The starting design is a 72-residue minibinder that lays two helices against a largely helical face of its target, a Gcp-like domain-containing protein from Katanobacteria. All structures and binding outcomes described here come from computation, not measurement.

Target sequence: MSMKQHERSQYTVLIDSRQRVNKIVQLRLDGNVVDKLSGDIDIVVSLKFLLDKNGLTVSDISQFSAVSGEGSFTGIRVGHTIASVLNWVNGADPYNINPLKYFREPNIQIS

Starting design: DDDDDDDDEEELYELLRAARGIIKLFVGYDEETIRKVLEFFVFIAAQFFPSPDERKLFIKELKKLGVYIIAQ

Here is the predicted structure of the unmutated complex.
Amino acid sequence: MSMKQHERSQYTVLIDSRQRVNKIVQLRLDGNVVDKLSGDIDIVVSLKFLLDKNGLTVSDISQFSAVSGEGSFTGIRVGHTIASVLNWVNGADPYNINPLKYFREPNIQIS
Amino acid sequence: DDDDDDDDEEELYELLRAARGIIKLFVGYDEETIRKVLEFFVFIAAQFFPSPDERKLFIKELKKLGVYIIAQ
């Protein structure tokens, strides 16, 4: 039904948080990096800055992705989590977190 | 001091920082969107922190963030 989206220019975001003091947030258009921030940065703060600078909102991003591989275990997991939640808010399937299809009230036996 | 606790504290704080940032992105949005974000992070706590102590701490801090949003 939405085949025409394949013909449009699409914004995407890539998050690389494998290295704690050299995290990267890239804004891409049709796969080409058009803006980015890197360094000892906060991923979400940097993402908001990039979107605002480019006149975009979260809903303008077709897909958020995160880099896997060697590096900071915590950094990689947090990066994937950020990408997944933003994709889910935009109505796309969360990356690698399909168990979220058990959408229940936030009452997991904790505390 | 506990060597393992330093790594756990970093993971907890990094995930909480991400949660705060995401929630701030959606300030002013409808309650359903904000609730989806909070539910996502509650679910993730079970996956990130198999230790009950770490989960309790994360959920406690997440509740503080969601006091305006999570249904009472």

The binder's first helix sets Leu15, Ala18, Ile22 and Leu25 along the target's Thr81, Ile82, Val85 and Val44, and Phe26, in the following loop, reaches the target's Val58, Leu86 and Val89. From the second helix, Phe40 covers the target's Val85 and Trp88, while Phe48 rests on its Arg77. The binder's Glu11, Glu14 and Arg17 form salt bridges to the target's Arg77, Lys23 and Asp42, respectively. This design is the initial lead, and each variant is built on the current lead and compared with it.

The binder with A18I + T33V + K36W is predicted to be a far weaker hit than the starting design. No reliable bound arrangement emerges. Ala18 sits against the target's Ile82, where a branched side chain may not fit, and Lys36 donates a hydrogen bond to the backbone of the target's Trp88 that tryptophan may not reproduce. Thr33 only grazes the target. The blame cannot be apportioned.

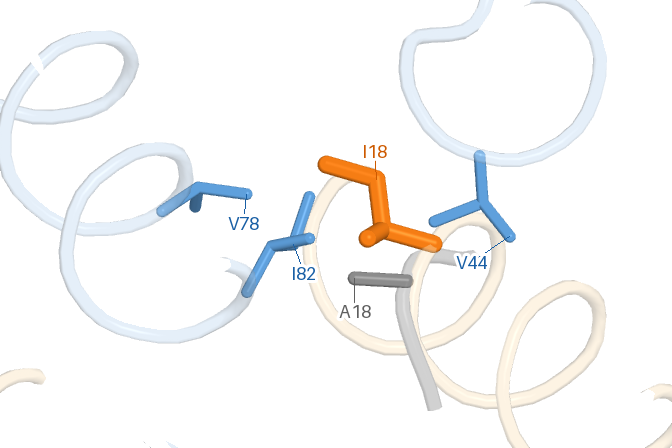
A18I laid onto the earlier pose near Val44, Val78 and Ile82, with the old side chain gray, the new one orange and target residues blue. These views use one predicted model apiece and draw its polar contacts as dashes; the text counts only contacts that most of the models share.

Modelling places P50E above the current lead. Neither proline nor glutamate at this loop position keeps a steady contact with the target, so the contacts offer no direct explanation. The binder does shift, and the backbone of its Lys36 gains a hydrogen bond to the target's Trp88, which suggests an indirect effect. P50E is carried forward.

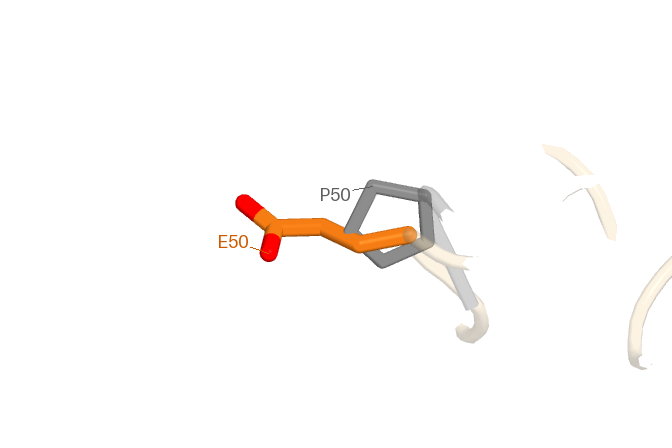
P50E, with no target residue close enough to be drawn.

As a variant of the current lead, D3Q is predicted to be about equally effective. Position 3 lies in the binder's acidic N-terminal tail and has no lasting contact with the target, charged or neutral. The lead is unchanged.

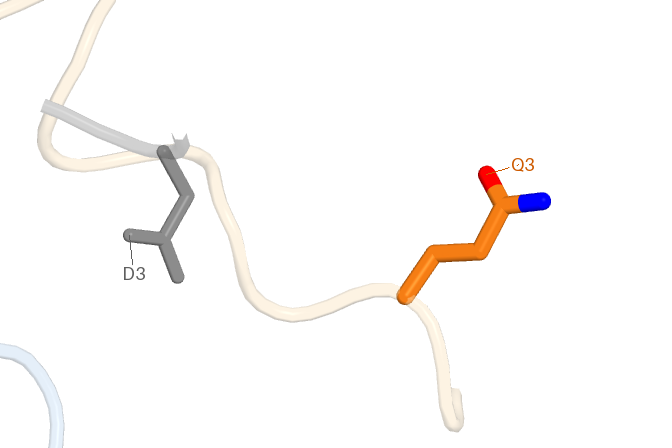
D3Q, with the old binder laid onto the new pose and no target residue near enough to show.

The D7E variant is expected to bind about as well as the current lead. Asp7 forms a salt bridge with the target's Arg20, whereas the longer glutamate merely brushes the target's Thr74. This exposed ion pair seems to be worth little, and the change is not kept.

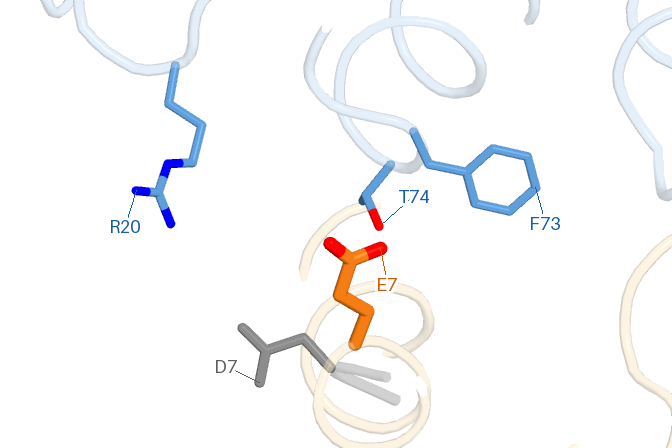
D7E beside the target's Arg20, Phe73 and Thr74.

With F26L + F40E + F48L, the binder is a weaker predicted hit. Phe40 spreads across the target's Ser84, Val85, Trp88, Pro94 and Ile97, but glutamate only skims Val85. Leu26 gives up the target's Leu86 and Leu48 its Val78, while the binder shifts and its Lys36 loses its hydrogen bonds. Replacing a broad aromatic contact with a charge is the likeliest cost, though it is not isolated.

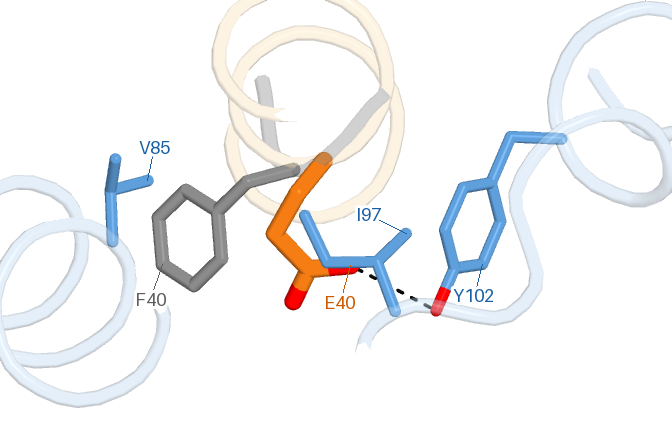
F40E near the target's Val85, Ile97 and Tyr102, with the old binder laid onto the new pose.

The calculation puts E14R + F40M + I44V far below the current lead. It yields no dependable complex to inspect. The binder's Glu14, which lies against the target's Thr74, reverses its charge in a region bearing target arginines. Position 40 loses its ring, and position 44, only lightly engaged, shrinks. Repulsion and poorer packing are both plausible.

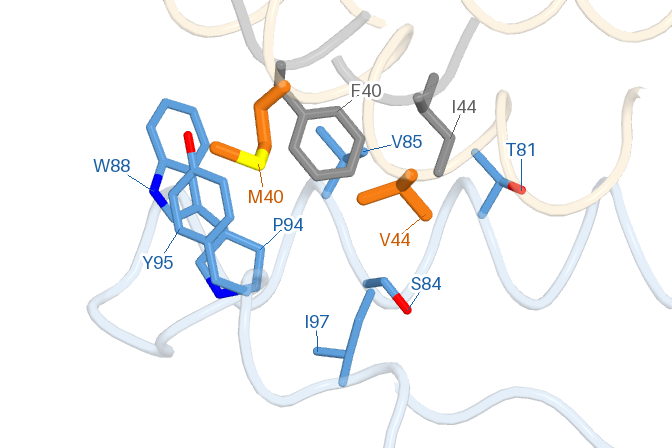
F40M + I44V among the target's Thr81, Val85, Trp88, Pro94 and Ile97.

I22K makes a far weaker binder in the prediction. Ile22 nestles among the target's Val44, Ile82 and Val85, and with lysine there the binder finds no convincing placement. These hydrocarbon side chains offer nothing to compensate a charged amine for leaving water. Because the change is made alone, it is good evidence that position 22 is a hydrophobic anchor.

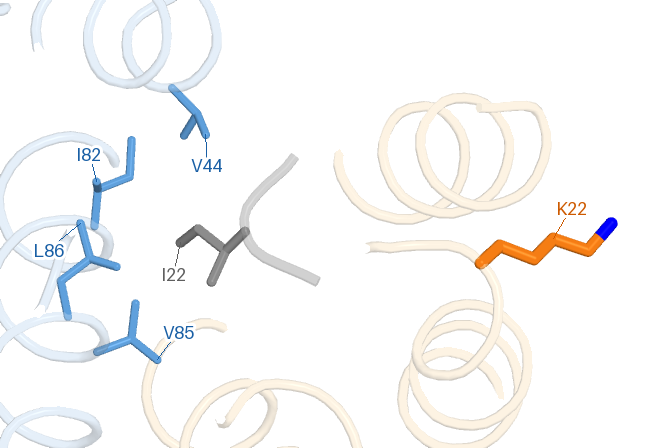
I22K laid onto the earlier pose, facing the target's Val44, Ile82, Val85 and Leu86.

The E11L + V37I + F48W variant is predicted to bind better than the current lead. Leu11 abandons the salt bridge to the target's Arg77 but stays against its Thr74. Ile37 meets the target's Val89 in place of Val85, and Trp48 lies on the target's Arg77 and His80, hydrogen-bonding to Thr81. As the binder resettles, its Leu15 reaches the target's Val78 and its Leu25 the target's Leu86, while Lys36 loses its hydrogen bonds. New packing seems to outweigh the polar losses, and all three changes go forward together.

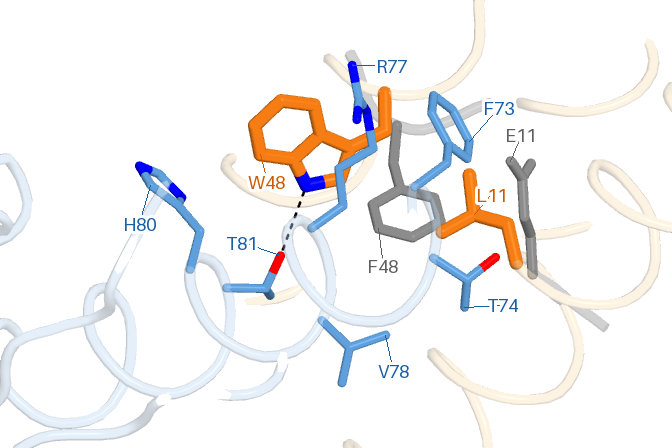
F48W + E11L with the target's Thr74, Arg77, His80 and Thr81.

The binder with G21I is modelled as a weaker hit. Gly21, in the first helix, hardly meets the target's Val44, while isoleucine presses on both Val44 and Val45. More contact is not necessarily a better fit: a branched, nonpolar group may sit awkwardly so near the target's Asp42, although the contacts alone do not explain the decline.

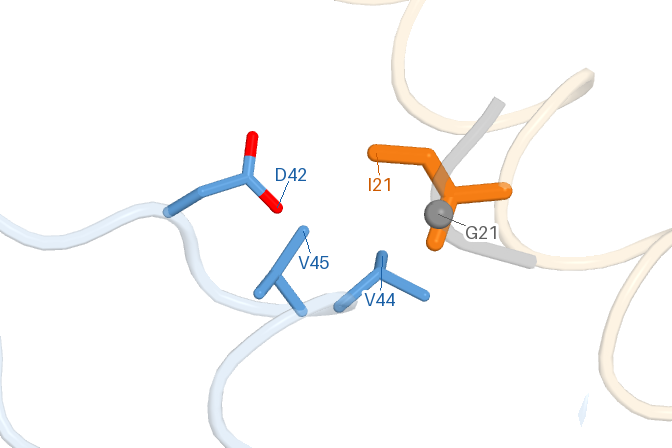
G21I next to the target's Asp42, Val44 and Val45.

Computation places F40Y level with the current lead. Tyrosine covers the target's Val85, Trp88 and Pro94 just as phenylalanine does, though the binder's Ile22 slips off the target's Ile82. The ring appears to do the work, with no evident return from the hydroxyl. Phe40 stays.

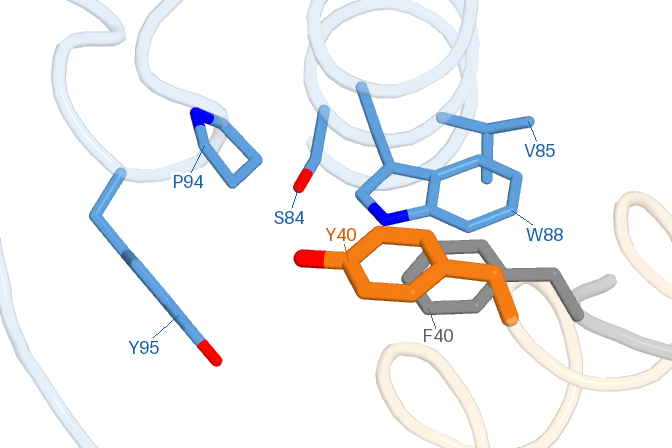
F40Y against the target's Val85, Trp88 and Pro94.

A18G + L25A + F26D is expected to be a far weaker binder than the current lead. Gly18 scarcely reaches the target's Ile82, Ala25 only grazes the Val44, Lys48 and Val58 that leucine engages, and Asp26 leaves the target's Val58, Leu86 and Val89 altogether. The binder's Tyr29 picks up Val89, apparently too little to replace so much nonpolar packing.

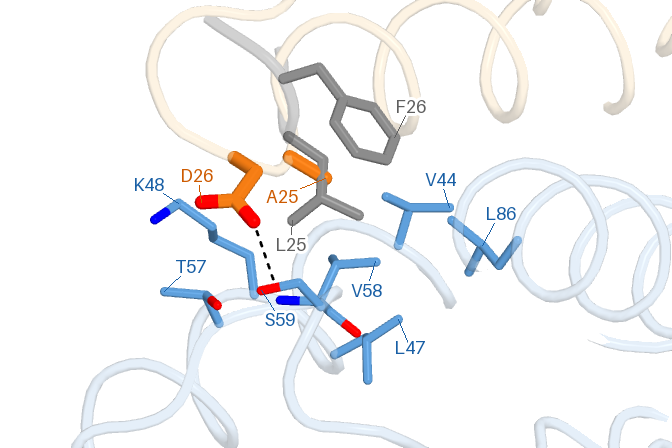
L25A + F26D opposite the target's Val44, Lys48, Val58 and Leu86.

The A18M + L25I + K36L variant is predicted to bind far worse. Met18 touches more of the target, adding Val44, Val78 and Thr81, but Ile25 loses the target's Val58 and Leu86, and the binder's Ile22 comes away from Val44 and Val85. Position 36 remains marginal. Methionine may prop the helix off the surface, or isoleucine may lack leucine's reach; the two are not separated.

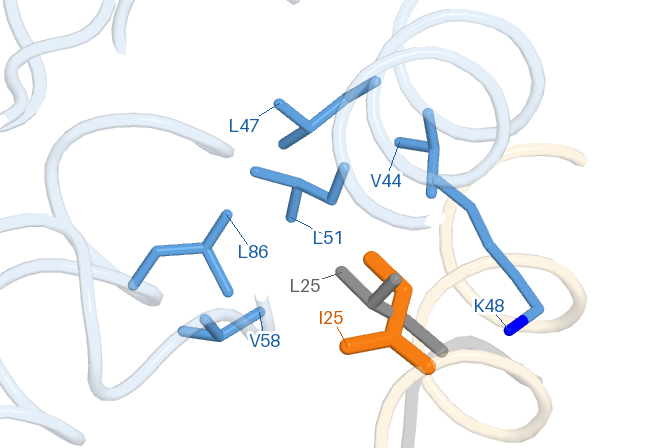
L25I near the target's Val44, Lys48, Val58 and Leu86.

With D7L + F26L + D30S, the binder is a comparable hit in the model. Neither Leu7 nor Ser30 holds a contact. Leu26 keeps the target's Val58 and Val89 but releases Leu86, which the binder's Ile22 takes up, while Tyr29 gains Val89. Position 26 thus seems to manage without a ring. None of these changes is adopted here.

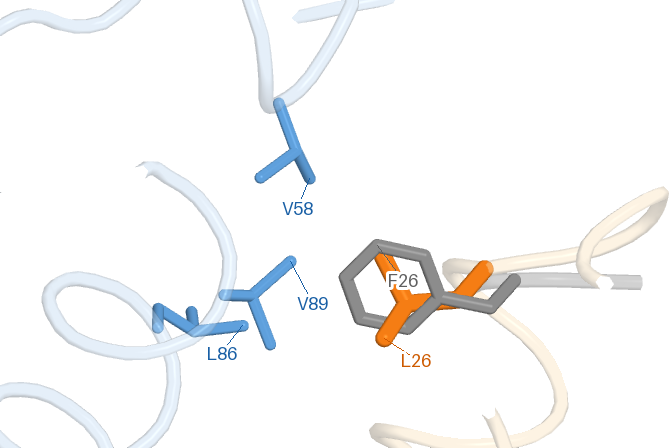
F26L with the target's Val58, Leu86 and Val89.

The prediction ranks L11W + L15F + F40I below the current lead. Trp11 moves from the target's Thr74 to Arg77, which Phe15 also reaches, while Ile40 retains only the target's Trp88. The binder shifts, and despite a new salt bridge from Glu14 to the target's Lys23, its Ile22 loses Ile82 and Val85. Larger rings on one helix and a lost ring on the other may together unseat the anchor.

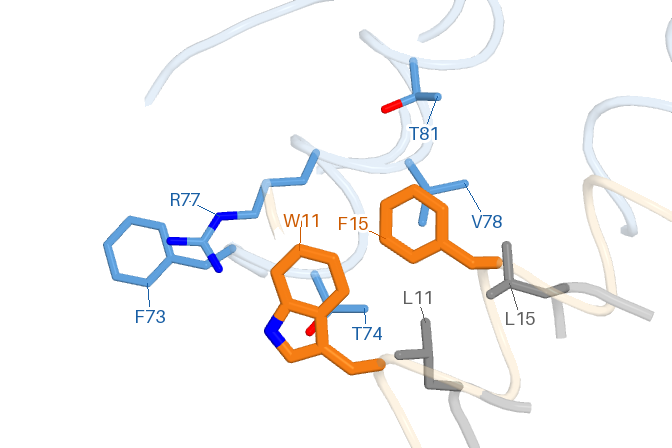
L11W + L15F by the target's Thr74, Arg77, Val78 and Thr81.

As a variant of the current lead, E10Q + E14Y + F40Y is computed to be similarly effective. Gln10 forfeits a salt bridge to the target's Arg20, Tyr14 rests on the target's Thr74 as glutamate does, and Tyr40 again preserves the ring's contacts. The two acidic charges appear dispensable in this combination, and the lead stands.

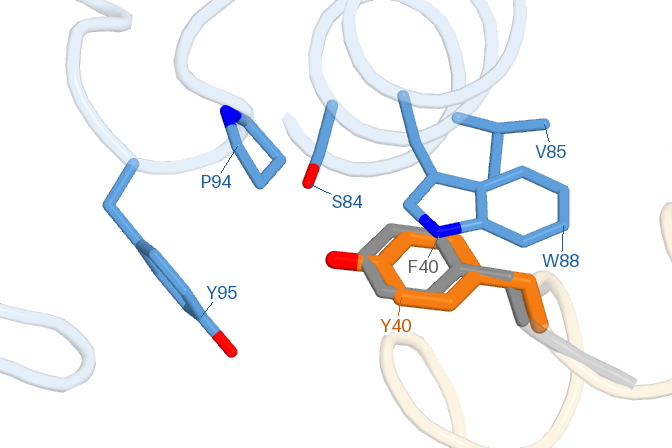
F40Y beside the target's Ser84, Val85, Trp88 and Pro94.

The F26L + Q47G + W48F variant is expected to bind better. Leu26 holds the target's Val58 and Val89, and position 47 has no steady contact before or after. Phe48 keeps the target's Arg77 but surrenders His80 and the hydrogen bond to Thr81, while the binder's Ile37 gains the target's Trp88. These contacts do not readily account for the improvement, though they show that Trp48's hydrogen bond is not essential. This variant becomes the current lead.

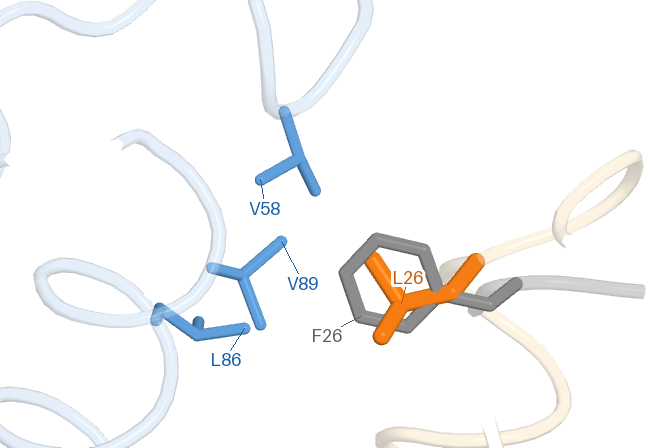
F26L facing the target's Val58, Leu86 and Val89.

The binder with D4E + G21N + F40Y is a comparable predicted hit. Glu4 stays clear of the target, and Tyr40 covers the target's Val85 and Trp88 but not Pro94. Asn21 lies on the target's Val44 and hydrogen-bonds to its Asp42, so a modest polar group may suit this spot better than isoleucine. With no net gain, the changes are dropped.

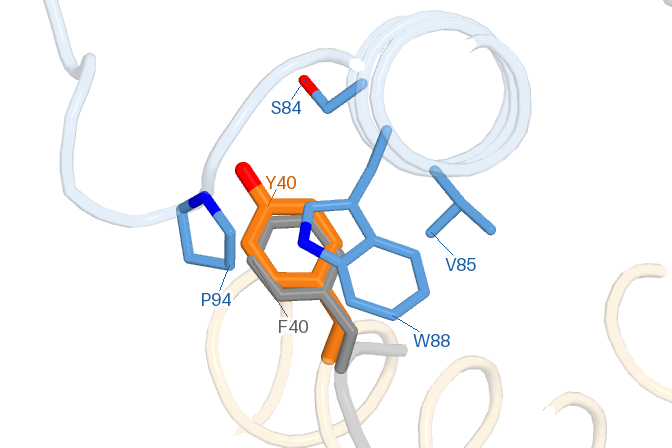
F40Y with the target's Val85, Trp88 and Pro94.

Modelling sets L11Y + L15K + R17Q far below the current lead. No trustworthy binding mode results. Lys15 brings a charge to where leucine meets the target's Val78 and Thr81, close to its positive Arg77, and is a natural suspect. However, Gln17 also cannot keep the salt bridge to the target's Asp42, and Tyr11 adds bulk by the target's Thr74.

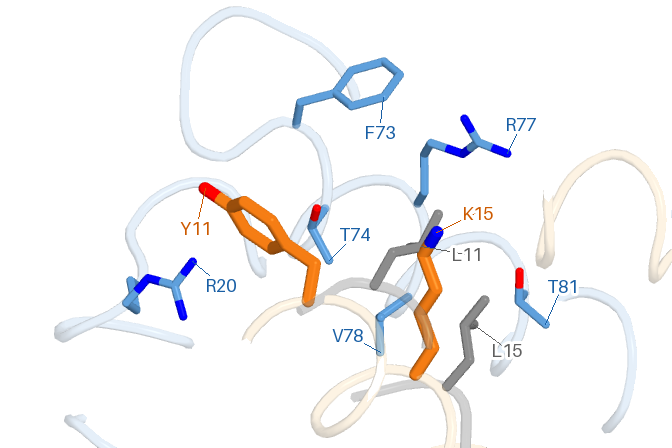
L11Y + L15K near the target's Thr74, Arg77, Val78 and Thr81.

G21K + I22E + I44F is predicted to be a far weaker binder. It too lacks a credible docked structure. Glu22 puts the opposite charge into the hydrophobic site that rejects lysine, which could suffice. Lys21, or Phe44 crowding the target's Thr81, Ser84 and Tyr95, may contribute as well.

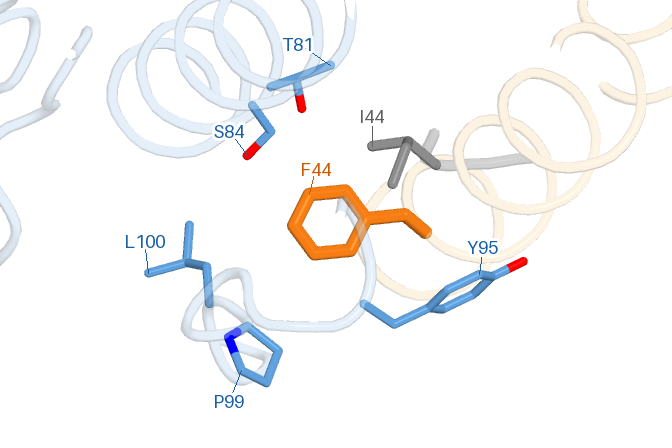
I44F among the target's Thr81, Ser84 and Tyr95.

The best design overall is the lead produced by F26L + Q47G + W48F. It differs from the start by E11L + F26L + V37I + Q47G + P50E, and it is predicted to bind far better, with a confidently modelled interface.

Final design: DDDDDDDDEELLYELLRAARGIIKLLVGYDEETIRKILEFFVFIAAGFFESPDERKLFIKELKKLGVYIIAQ

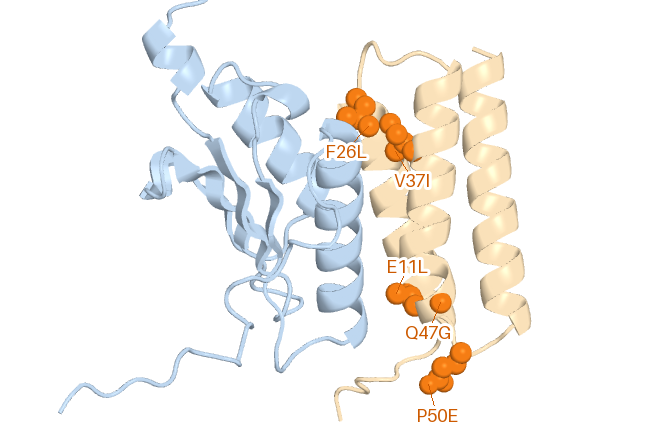
The whole final complex, with the target pale blue, the binder pale orange and side chains that differ from the start as orange spheres.

For this target, the predictions favor a well-fitted nonpolar surface across both binder helices. The clearest requirement is a hydrophobic side chain at binder position 22, where isoleucine meets the target's Val44, Ile82, Val85 and Leu86. Evidence for its neighbours comes mostly from combined changes. It favors leucine at 15 against the target's Val78 and Thr81, a small alanine at 18, leucine at 25, and leucine or phenylalanine at 26 over the target's Val58 and Val89. Position 40 does best with an aromatic ring on the target's Val85 and Trp88, and position 48 accepts phenylalanine or tryptophan on its Arg77. The binder's Leu11, Ile37, Phe41 and Ile44 complete the packing.

The predictions disfavor charges at binder positions 15, 22, 26 and 40, bulk at 18, isoleucine at 21, and trimming the side chains that fill the interface. Several peripheral salt bridges can be lost without predicted harm, although that of the binder's Arg17 with the target's Asp42 is never tested alone. Extra contacts seem to help only while both helices stay seated, and even a loop residue away from the target, as at position 50, can alter that seating.